# Substitutions in an antibody Fv directed at a DUF4139 domain protein

Target sequence: MRLTLGKAFDVVGDRTQDDYKALGPNSHESAFTIVVRNRKDTAIKVDVVEPMPGDWTVLEESSPHVKKDARTAIFTLDVPADGEVKLSYRVRVKS

Starting Fv: VH: EVQLVESGGGLVQPGKSLKLSCEASGFTFSKYSMHWVRQAPGRGLESVAYINRNGDNTKYADAVKGRFTVSRDNAKNLLFLQMNILKSEDTAMYYCARKESSREYWGQGTMVTVSS VL: DIQMTQSPSSLPASLGDRVTINCQASQDIGKFLNWYQQKPGKAPKLLIYYANRLEDGVPSRFSGSGSGRDSSFTISSLESEDIGSYYCQQLFALPLTFGPGTKLEIK

Computed backbone of the complex, before any changes:
Amino acid sequence: MRLTLGKAFDVVGDRTQDDYKALGPNSHESAFTIVVRNRKDTAIKVDVVEPMPGDWTVLEESSPHVKKDARTAIFTLDVPADGEVKLSYRVRVKS
Amino acid sequence: EVQLVESGGGLVQPGKSLKLSCEASGFTFSKYSMHWVRQAPGRGLESVAYINRNGDNTKYADAVKGRFTVSRDNAKNLLFLQMNILKSEDTAMYYCARKESSREYWGQGTMVTVSS
Amino acid sequence: DIQMTQSPSSLPASLGDRVTINCQASQDIGKFLNWYQQKPGKAPKLLIYYANRLEDGVPSRFSGSGSGRDSSFTISSLESEDIGSYYCQQLFALPLTFGPGTKLEIK
């Protein structure tokens, strides 16, 4: 996920894929880091909505997720005033 | 290793001015918001002034608004506090602090004494 | 500005005691709260951040809990080196305000 300047000017996110491991012809693991920066004078809650293909399982996470549906996980982050939070997770996907 | 070194404190008469400096090393200064915290002798900690990473957002405690100005020089890794119209209640140890989300790193402080 | 209070203001305790210090905010600050230890003549030292996370190198006898308006800080078994003043600080909104402090003394 990559925010651009505009209507989310005070909240910026950067998404990086840290790792990819093929486990078999229909299975892999991926790891991601998302940095969310809050430029506001007050803390905010940010929902990071992550697409999840296939049959997925989060193996490691820095903050808990909620399964929204079969294709979507939501990580809710508490971001301090004029601060940032790093979300990292590793997911296994089977198709 | 993060290092923050304050300087510029001293004895000064009421109504006069003083400029504090904080020199940062061991990290990329321009990526962090900074603030000044003071502590009067025998008293608690009090936030004084806050400045974001690029210097375009500043906040002040009510007791110092209009008298103190926080600024930074990112090219020189310096944080400043310009203190004008000093009062005896401004007597305190002044600490420079780096904000890193929910963490803060502190210098050792510089003492300002306002006395006639 | 968010007002922070602490109780007690002074806490005499014996070695080995379980010590608890409370902090209250004038509004809901979630878990955006730090705890600091300050020894006489020294800069404050961060012990706990985000209400309950232990800073690196801080002994496990220190802990924090709470959310919203009420937070607490606990030393499970007091040691002589723990003498000093303890401050909470909210990080929910600028300006980042402190509690008035708790002076911890050995009886």
């Amino acid at each position: 996920m990559r925010l651009t300047l505009g209507k989310a000017f005070d909240v910026v996110g950067d998404r990086t894929q840290d790792d990819y491991k093929a486990l078999g012809p229909n299975s892999h693991e991926s790891a991601f880091t998302i940095v969310v920066r809050n430029r506001k004078d007050t803390a905010i809650k940010v929902d990071v909505v992550e697409p999840m293909p296939g049959d997925w399982t989060v193996l490691e996470e820095s903050s808990p997720h909620v399964k929204k549906d079969a294709r979507t996980a939501i990580f809710t982050l508490d971001v301090p005033a004029d601060g940032e939070v790093k979300l990292s997770y590793r997911v296994r996907v089977k198709s | 290793e993060v290092q923050l070194v304050e300087s510029g404190g001293g004895l000064v008469q009421p109504g006069k001015s003083l400029k504090l400096s904080c020199e940062a090393s061991g990290f990329t200064f321009s990526k962090y918001s900074m603030h000044w915290v003071r502590q009067a002798p025998g008293r608690g900690l009090e936030s004084v002034a806050y400045i974001n990473r690029n210097g375009d957002n500043t906040k002040y405690a009510d007791a110092v608004k209009g008298r103190f100005t926080v600024s930074r020089d990112n090219a020189k890794n310096l944080l400043f506090l310009q203190m004008n119209i000093l009062k005896s209640e401004d007597t305190a140890m002044y600490y420079c602090a780096r904000k890193e989300s929910s963490r803060e790193y502190w210098g050792q402080g510089t003492m300002v004494t306002v006395s006639s | 500005d968010i007002q922070m209070t602490q109780s007690p203001s002074s806490l005499p305790a014996s070695l080995g005691d379980r010590v608890t210090i409370n902090c209250q905010a004038s509004q809901d600050i979630g878990k955006f709260l730090n705890w600091y230890q300050q020894k006489p003549g020294k800069a404050p030292k961060l012990l706990i951040y985000y209400a309950n996370r232990l800073e690196d190198g801080v002994p496990s006898r220190f802990s924090g809990s709470g959310s919203g308006r009420d937070s607490s800080f606990t030393i499970s078994s007091l040691e002589s080196e723990d003498i000093g003043s303890y401050y909470c600080q909210q990080l929910f909104a600028l300006p980042l305000t402190f509690g008035p402090g708790t002076k911890l003394e050995i009886k």

The target is a DUF4139 domain-containing protein from Candidatus Hydrogenedentes bacterium ADurb.Bin179. The site comprises the Arg39–Ala43 and Pro80–Asp82 loops and neighboring strand residues, with acidic groups at Asp41, Asp78, Asp82 and Glu84.

Binder residues are marked HC (heavy chain) or LC (light chain) and numbered sequentially along each chain; unmarked residues belong to the target. Every structure and binding outcome here is computed rather than measured.

## Design 1: LC F92Y and A93S

In CDR-L3, LC Phe92 lies against Ala43 and shares a backbone hydrogen bond with it, while LC Ala93 contacts Thr42. Predicted affinity improves over the starting design, and this variant becomes the current lead.

LC Tyr92 keeps the Ala43 contacts, and LC Ser93 only brushes Asp41, Thr42 and Ala81. LC Leu91 gains a backbone hydrogen bond to Ala81, and HC Arg53 is no longer near the like-charged Arg37. These indirect changes may explain the gain.

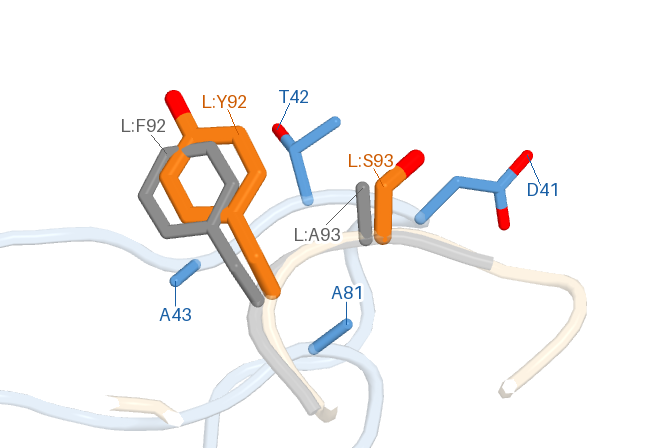
LC F92Y and A93S beside Asp41, Thr42, Ala43 and Ala81, with old side chains in gray, new ones in orange and target residues in blue. Only one of the repeated predictions is pictured each time, with dashes for its possible hydrogen bonds; the text follows the consensus of the predictions, so the two can differ.

## Design 2: LC F32R, L91Y, Y92N and S93Y

LC Phe32 covers Ala43, Asp78, Val79 and Pro80. LC Leu91 and LC Tyr92 bond to the target backbone, and LC Ser93 makes glancing contact. Together, the substitutions greatly weaken predicted binding.

No reliable pose emerges. Arginine may suit the largely nonpolar patch poorly, despite the nearby Asp78.

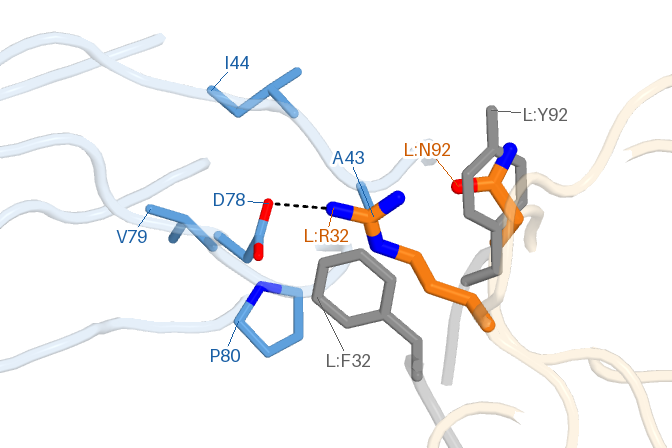
LC F32R and Y92N near Ala43, Asp78, Val79 and Pro80.

## Design 3: HC N57L, K59F and S102Y; LC Y92W

HC Asn57 hydrogen-bonds to Asp41, and HC Lys59 forms a salt bridge with it. HC Ser102 grazes Pro80, and LC Tyr92 rests on Ala43. Predicted affinity is compromised.

The binding mode is uncertain, but leucine and phenylalanine cannot supply the polar interactions that Asp41 loses.

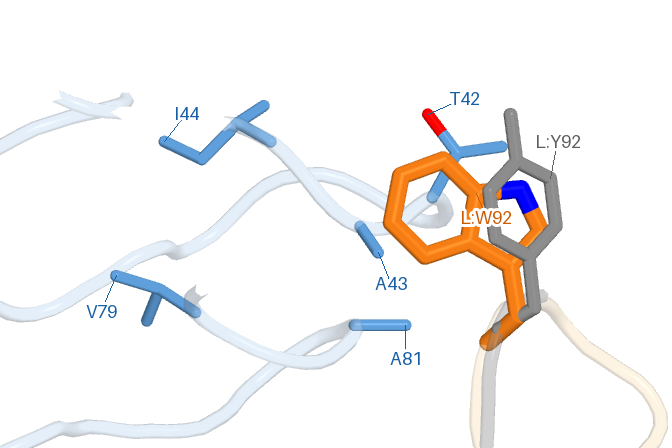
LC Y92W, overlaid on the earlier pose, near Thr42, Ala43 and Ala81.

## Design 4: HC Y50H, N52Y and K99H; LC L94N

HC Tyr50 hydrogen-bonds to Asp82, HC Lys99 to the Ala81 and Asp82 backbone, and LC Leu94 to the Asp41 backbone. HC Asn52 has no consistent contact. On this prediction, the substitutions would make binding much weaker.

The Fv cannot be placed with confidence. The shorter histidines may fail to reach the Asp82 loop.

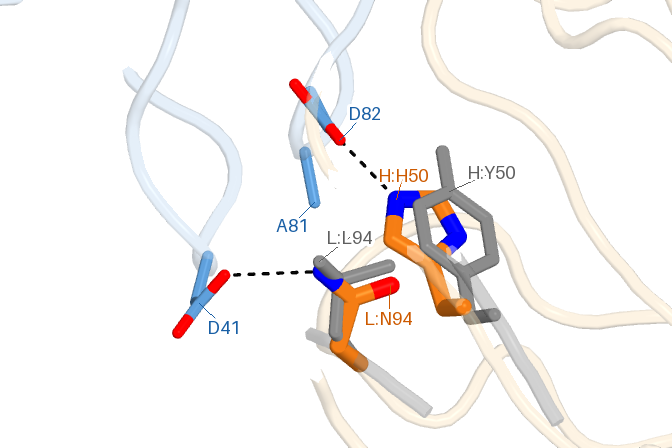
LC L94N and HC Y50H near Asp41, Ala81 and Asp82.

## Design 5: HC S33D; LC Y92D

HC Ser33 donates a hydrogen bond to Asp82, and LC Tyr92 lies on Ala43. Predicted affinity falls far below that of the current lead.

The pose is unresolved. Both substitutions bring negative charge to an acidic site, and HC Asp33 would probably repel Asp82.

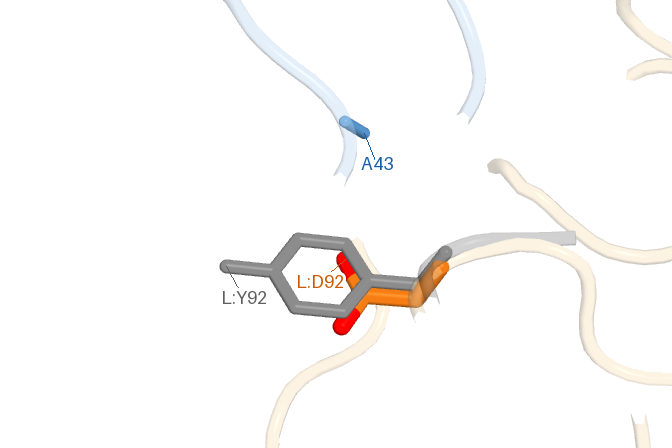
LC Y92D beside Ala43, overlaid on the earlier pose.

## Design 6: HC Y50V; LC Y92D

HC Tyr50 both touches and hydrogen-bonds to Asp82, while LC Tyr92 covers Ala43. This pair sharply weakens modelled binding.

No dependable complex results. Losing both rings probably reduces surface contact, and valine has no hydroxyl for Asp82. LC Y92D is shared with design 5 but is not tested alone.

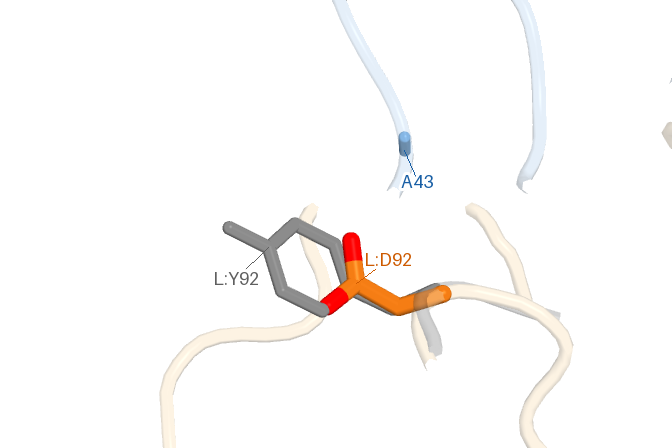
LC Y92D and Ala43, shown on the earlier pose.

## Design 7: HC S101V; LC L91M, S93R and L94F

HC Ser101, LC Leu91 and LC Leu94 hydrogen-bond to the backbone of Glu84, Ala81 and Asp41, respectively. LC Ser93 lightly touches the site. Expected affinity is severely compromised.

The new contacts are undetermined. Added bulk in CDR-L3 could disturb its backbone pairing with the target.

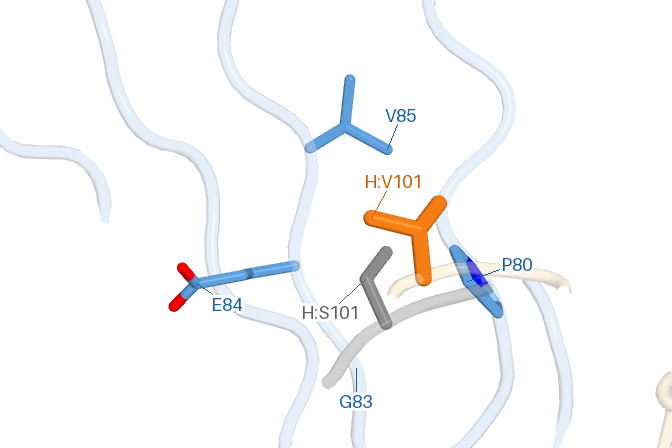
HC S101V near Pro80, Gly83, Glu84 and Val85.

## Design 8: HC K99R; LC L94Y

HC Lys99 reaches the backbone of Ala81 and Asp82, and LC Leu94 sits against Asp41. These substitutions are predicted to make binding weaker.

The model settles on no clear pose. Arginine preserves the charge, so the shape of either new side chain is a likelier cause.

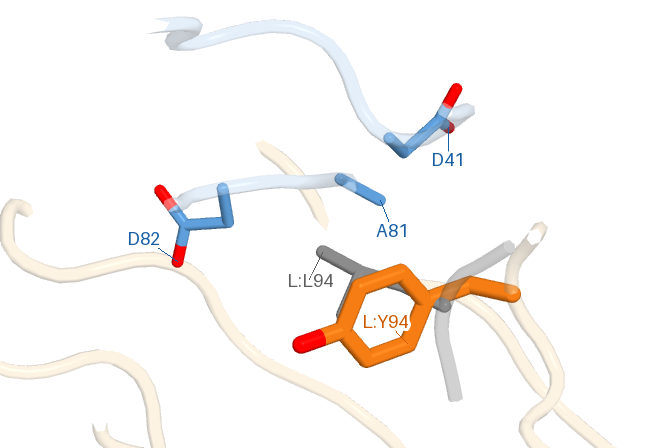
LC L94Y near Asp41, Ala81 and Asp82.

## Design 9: HC Y50N and K59N; LC Y92W and S93R

HC Tyr50 engages Asp82, HC Lys59 pairs with Asp41, LC Tyr92 contacts Ala43, and LC Ser93 skims the site. Computed affinity diminishes relative to the current lead.

LC Trp92 preserves the Ala43 contacts, and LC Arg93 rests on Thr42. However, HC Asn50 scarcely reaches Asp82, HC Asn59 loses Asp41, and the hydrogen bond from HC Asn57 disappears. Like charges also approach, HC Arg53 to Arg37 and HC Glu100 to Glu84. The loosened hold on both aspartates is a plausible cause.

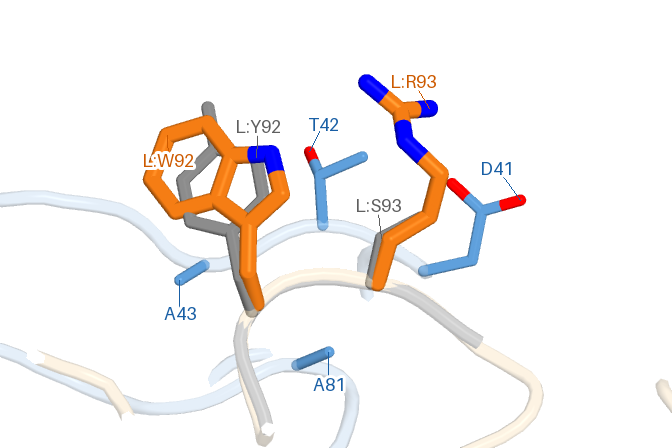
LC Y92W and S93R beside Asp41, Thr42, Ala43 and Ala81.

## Design 10: LC S93T and L94W

LC Ser93 makes slight contact around Thr42, while LC Leu94 lies against Asp41 and bonds to its backbone. The pair markedly weakens predicted binding.

No trustworthy pose is found. Threonine is the milder change, so crowding by tryptophan is the likelier explanation.

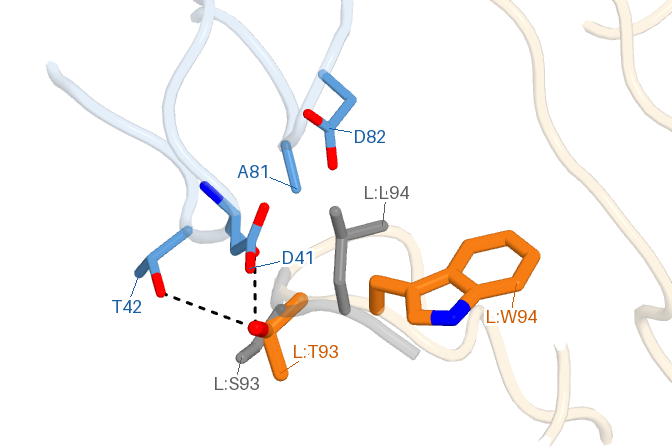
LC L94W and S93T near Asp41, Thr42, Ala81 and Asp82.

## Design 11: HC Y50D and R53V; LC L91F and L94V

HC Tyr50 binds Asp82, HC Arg53 has no stable partner, and LC Leu91 and LC Leu94 bond to the backbone of Ala81 and Asp41. Predicted affinity is heavily compromised.

The arrangement is uncertain. A carboxylate facing Asp82 is probably unfavorable, and the reshaped CDR-L3 may contribute.

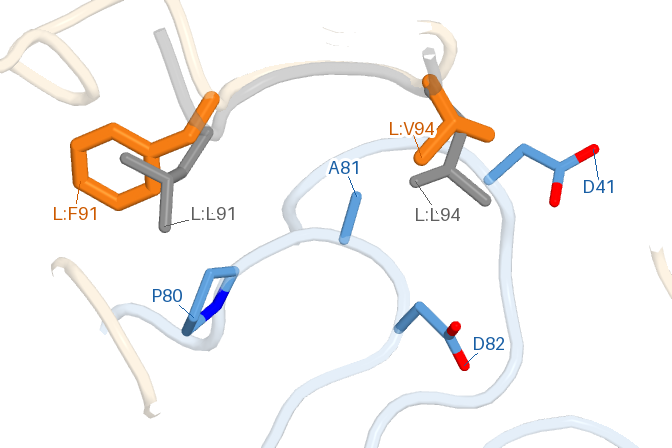
LC L94V and L91F near Asp41, Pro80, Ala81 and Asp82.

## Design 12: HC R53E; LC Y50K

HC Arg53 lacks a lasting contact, whereas LC Tyr50 rests on Asp78 and hydrogen-bonds to it. On this prediction, binding would be about the same, and the current lead stays.

HC Glu53 forms a salt bridge with Arg37 but sits near Asp82, and HC Glu100 approaches Glu84. LC Lys50 only grazes Asp78 and Val85, while HC Ser101 shifts its packing from Glu84 to Pro80. Gains and losses may cancel.

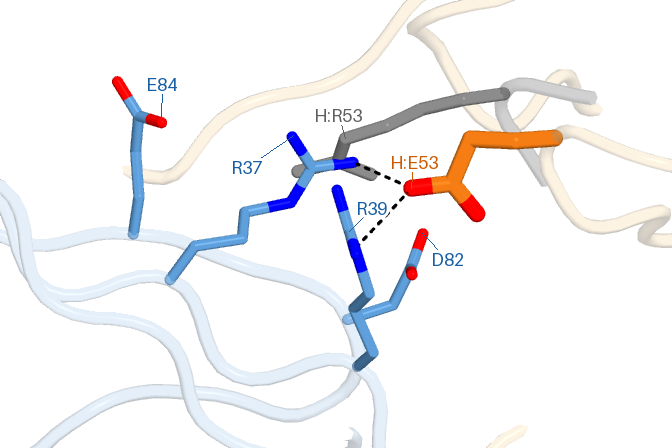
HC R53E among Arg37, Arg39, Asp82 and Glu84.

## Design 13: HC S102V; LC F32W, Y92M and L94W

HC Ser102 brushes Pro80, LC Phe32 covers the patch around Val79, LC Tyr92 meets Ala43, and LC Leu94 meets Asp41. Predicted affinity drops steeply.

The model gives no firm placement. The tryptophans may be too large, and LC L94W recurs from design 10.

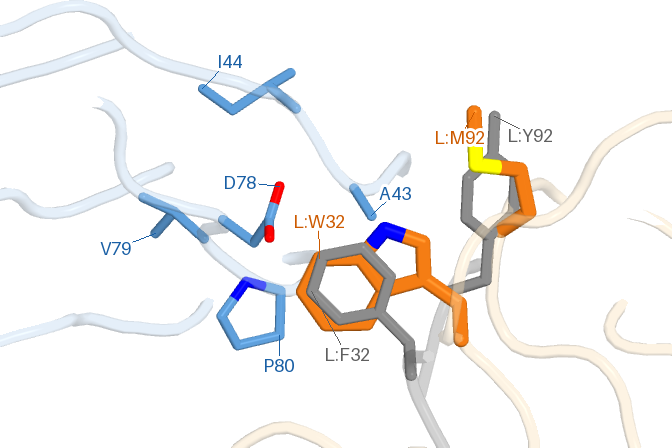
LC F32W and Y92M near Ala43, Asp78, Val79 and Pro80.

## Design 14: HC E100D and S101H

In CDR-H3, HC Glu100 has no persistent contact, while HC Ser101 touches Glu84 and hydrogen-bonds to its backbone. The pair greatly strengthens predicted binding and becomes the current lead.

HC His101 keeps the same contacts, and HC Asp100 still has no steady partner. LC Leu91 now contacts Pro80, and LC Leu94 reaches Asp82. The shorter acid may keep its charge farther from Glu84, but the contacts do not fully explain so large a gain.

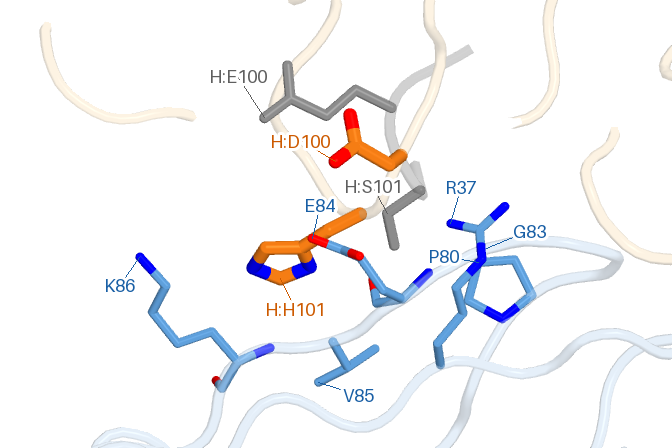
HC S101H and E100D near Arg37, Pro80, Glu84 and Val85.

## Design 15: HC Y50G and K59H

HC Tyr50 hydrogen-bonds to Asp82, and HC Lys59 forms the salt bridge with Asp41. Modelled affinity is badly compromised.

No pose is well supported. Glycine has no side chain, and histidine is shorter than lysine and mostly neutral, so both aspartates probably lose a partner.

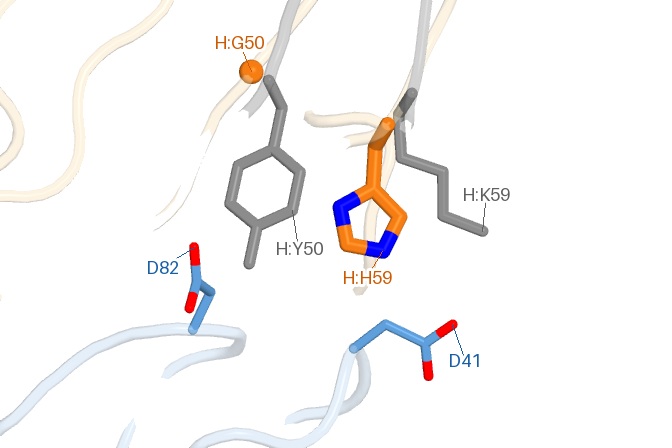
HC K59H and Y50G near Asp41 and Asp82.

## Design 16: HC Y32H and K59H; LC F32D and L94F

HC Tyr32 makes no regular contact, and HC Lys59 pairs with Asp41. LC Phe32 covers the Val79 patch, and LC Leu94 spans Asp41 and Asp82. These substitutions would make binding far weaker, according to the prediction.

The pose is again unclear. LC Asp32 would put charge against nonpolar surface and near Asp78, compounding the likely loss of the salt bridge.

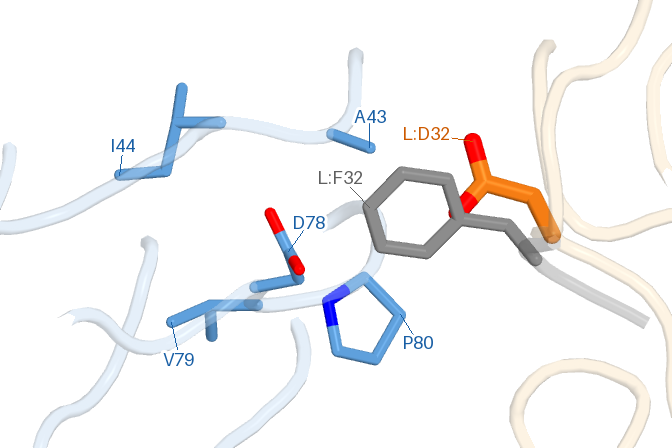
LC F32D, overlaid on the earlier pose, near Ala43, Asp78, Val79 and Pro80.

## Design 17: HC H101S and S102R; LC L91A and S93L

In the current lead, HC His101 engages Glu84, and HC Ser102 has no steady partner. LC Leu91 touches Pro80 and bonds to Ala81, and LC Ser93 rests on Thr42. Predicted affinity improves, making this design the current lead.

HC Ser101 retains the Glu84 contacts, so histidine is not required. LC Ala91 gives up Pro80 but keeps the backbone bond, and LC Leu93 lies against Thr42. HC Arg102 makes no stable contact. Leucine may cover Thr42 better, and arginine may attract the acidic site from a distance, but neither effect is isolated.

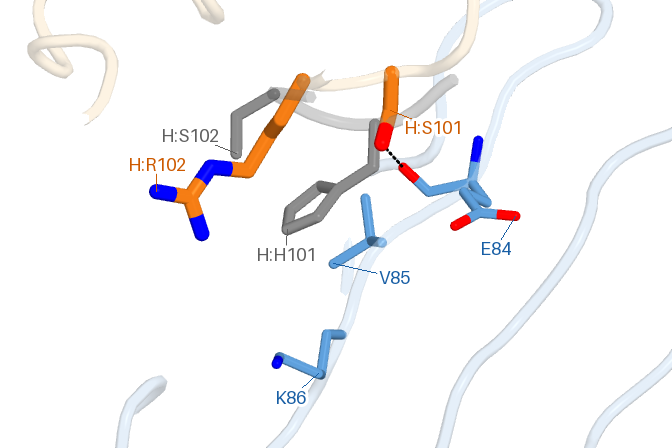
HC H101S and S102R near Glu84, Val85 and Lys86.

## Design 18: HC R53F and K99R; LC Y92L and L93E

HC Arg53 now lies against the like-charged Arg39, and HC Lys99 has no consistent contact. LC Tyr92 contacts Ala43, and LC Leu93 contacts Thr42. The substitutions greatly weaken predicted binding.

The Fv adopts a different pose, with HC Phe53 on Glu60 and Glu61 and LC Leu92 on Arg2. HC Arg99 and LC Glu93 find no steady partners. Losing the ring at Ala43 and adding an acid near Asp41 may disfavor the original site.

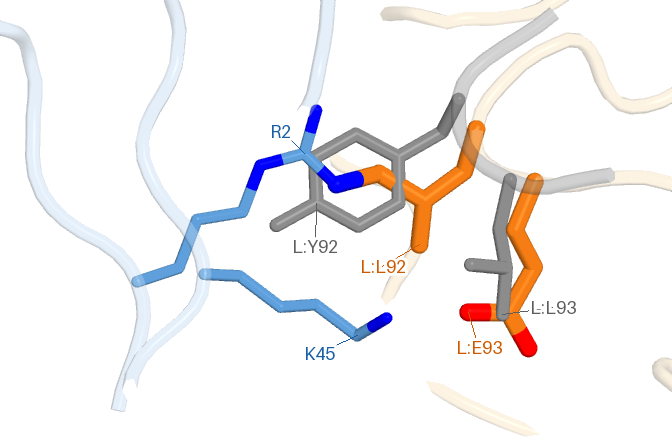
LC Y92L and L93E near Arg2 and Lys45, with the previous binder overlaid on the new pose.

## Final design and preferences of the target

Design 17 is the best overall, with a confidently modelled interface and predicted binding far stronger than at the start. It carries HC E100D and S102R and LC L91A, F92Y and A93L.

Final Fv: VH: EVQLVESGGGLVQPGKSLKLSCEASGFTFSKYSMHWVRQAPGRGLESVAYINRNGDNTKYADAVKGRFTVSRDNAKNLLFLQMNILKSEDTAMYYCARKDSRREYWGQGTMVTVSS VL: DIQMTQSPSSLPASLGDRVTINCQASQDIGKFLNWYQQKPGKAPKLLIYYANRLEDGVPSRFSGSGSGRDSSFTISSLESEDIGSYYCQQAYLLPLTFGPGTKLEIK

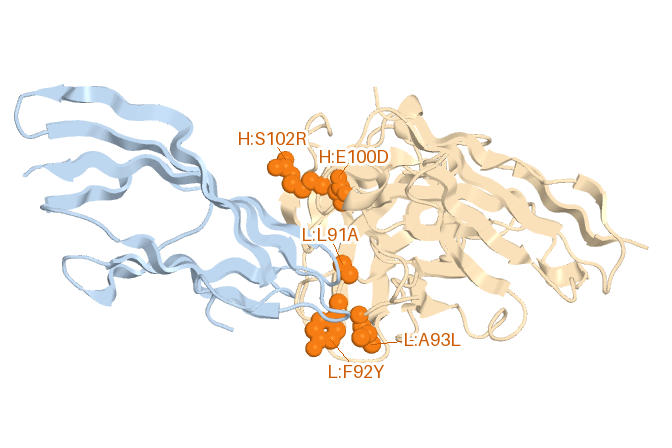
The final complex, with the target in pale blue, the binder in pale orange and side chains that differ from the start as orange spheres.

Because every design combines substitutions, preferences at single positions are inferences. The predictions favor polar partners for the target's aspartates: HC Ser33 and HC Tyr50 for Asp82, HC Asn57 and the positive HC Lys59 for Asp41, and LC Tyr50 for Asp78, although this last bond appears more expendable. Serine or histidine at HC 101 can hold the Glu84 backbone.

They also favor phenylalanine at LC 32, over Ala43, Val79 and Pro80, and a CDR-L3 that pairs with the backbone of Ala81, Ala43 and Asp41. That loop does best with alanine or leucine at LC 91, an aromatic ring at LC 92, serine or leucine at LC 93, and leucine at LC 94.

The predictions argue against replacing HC Tyr50, HC Lys59, LC Phe32 or LC Leu94, and against acids at HC 33, HC 50, LC 32, LC 92 or LC 93. They leave more room for change at LC 91 and 93 and at HC 100–102, provided the central contacts remain.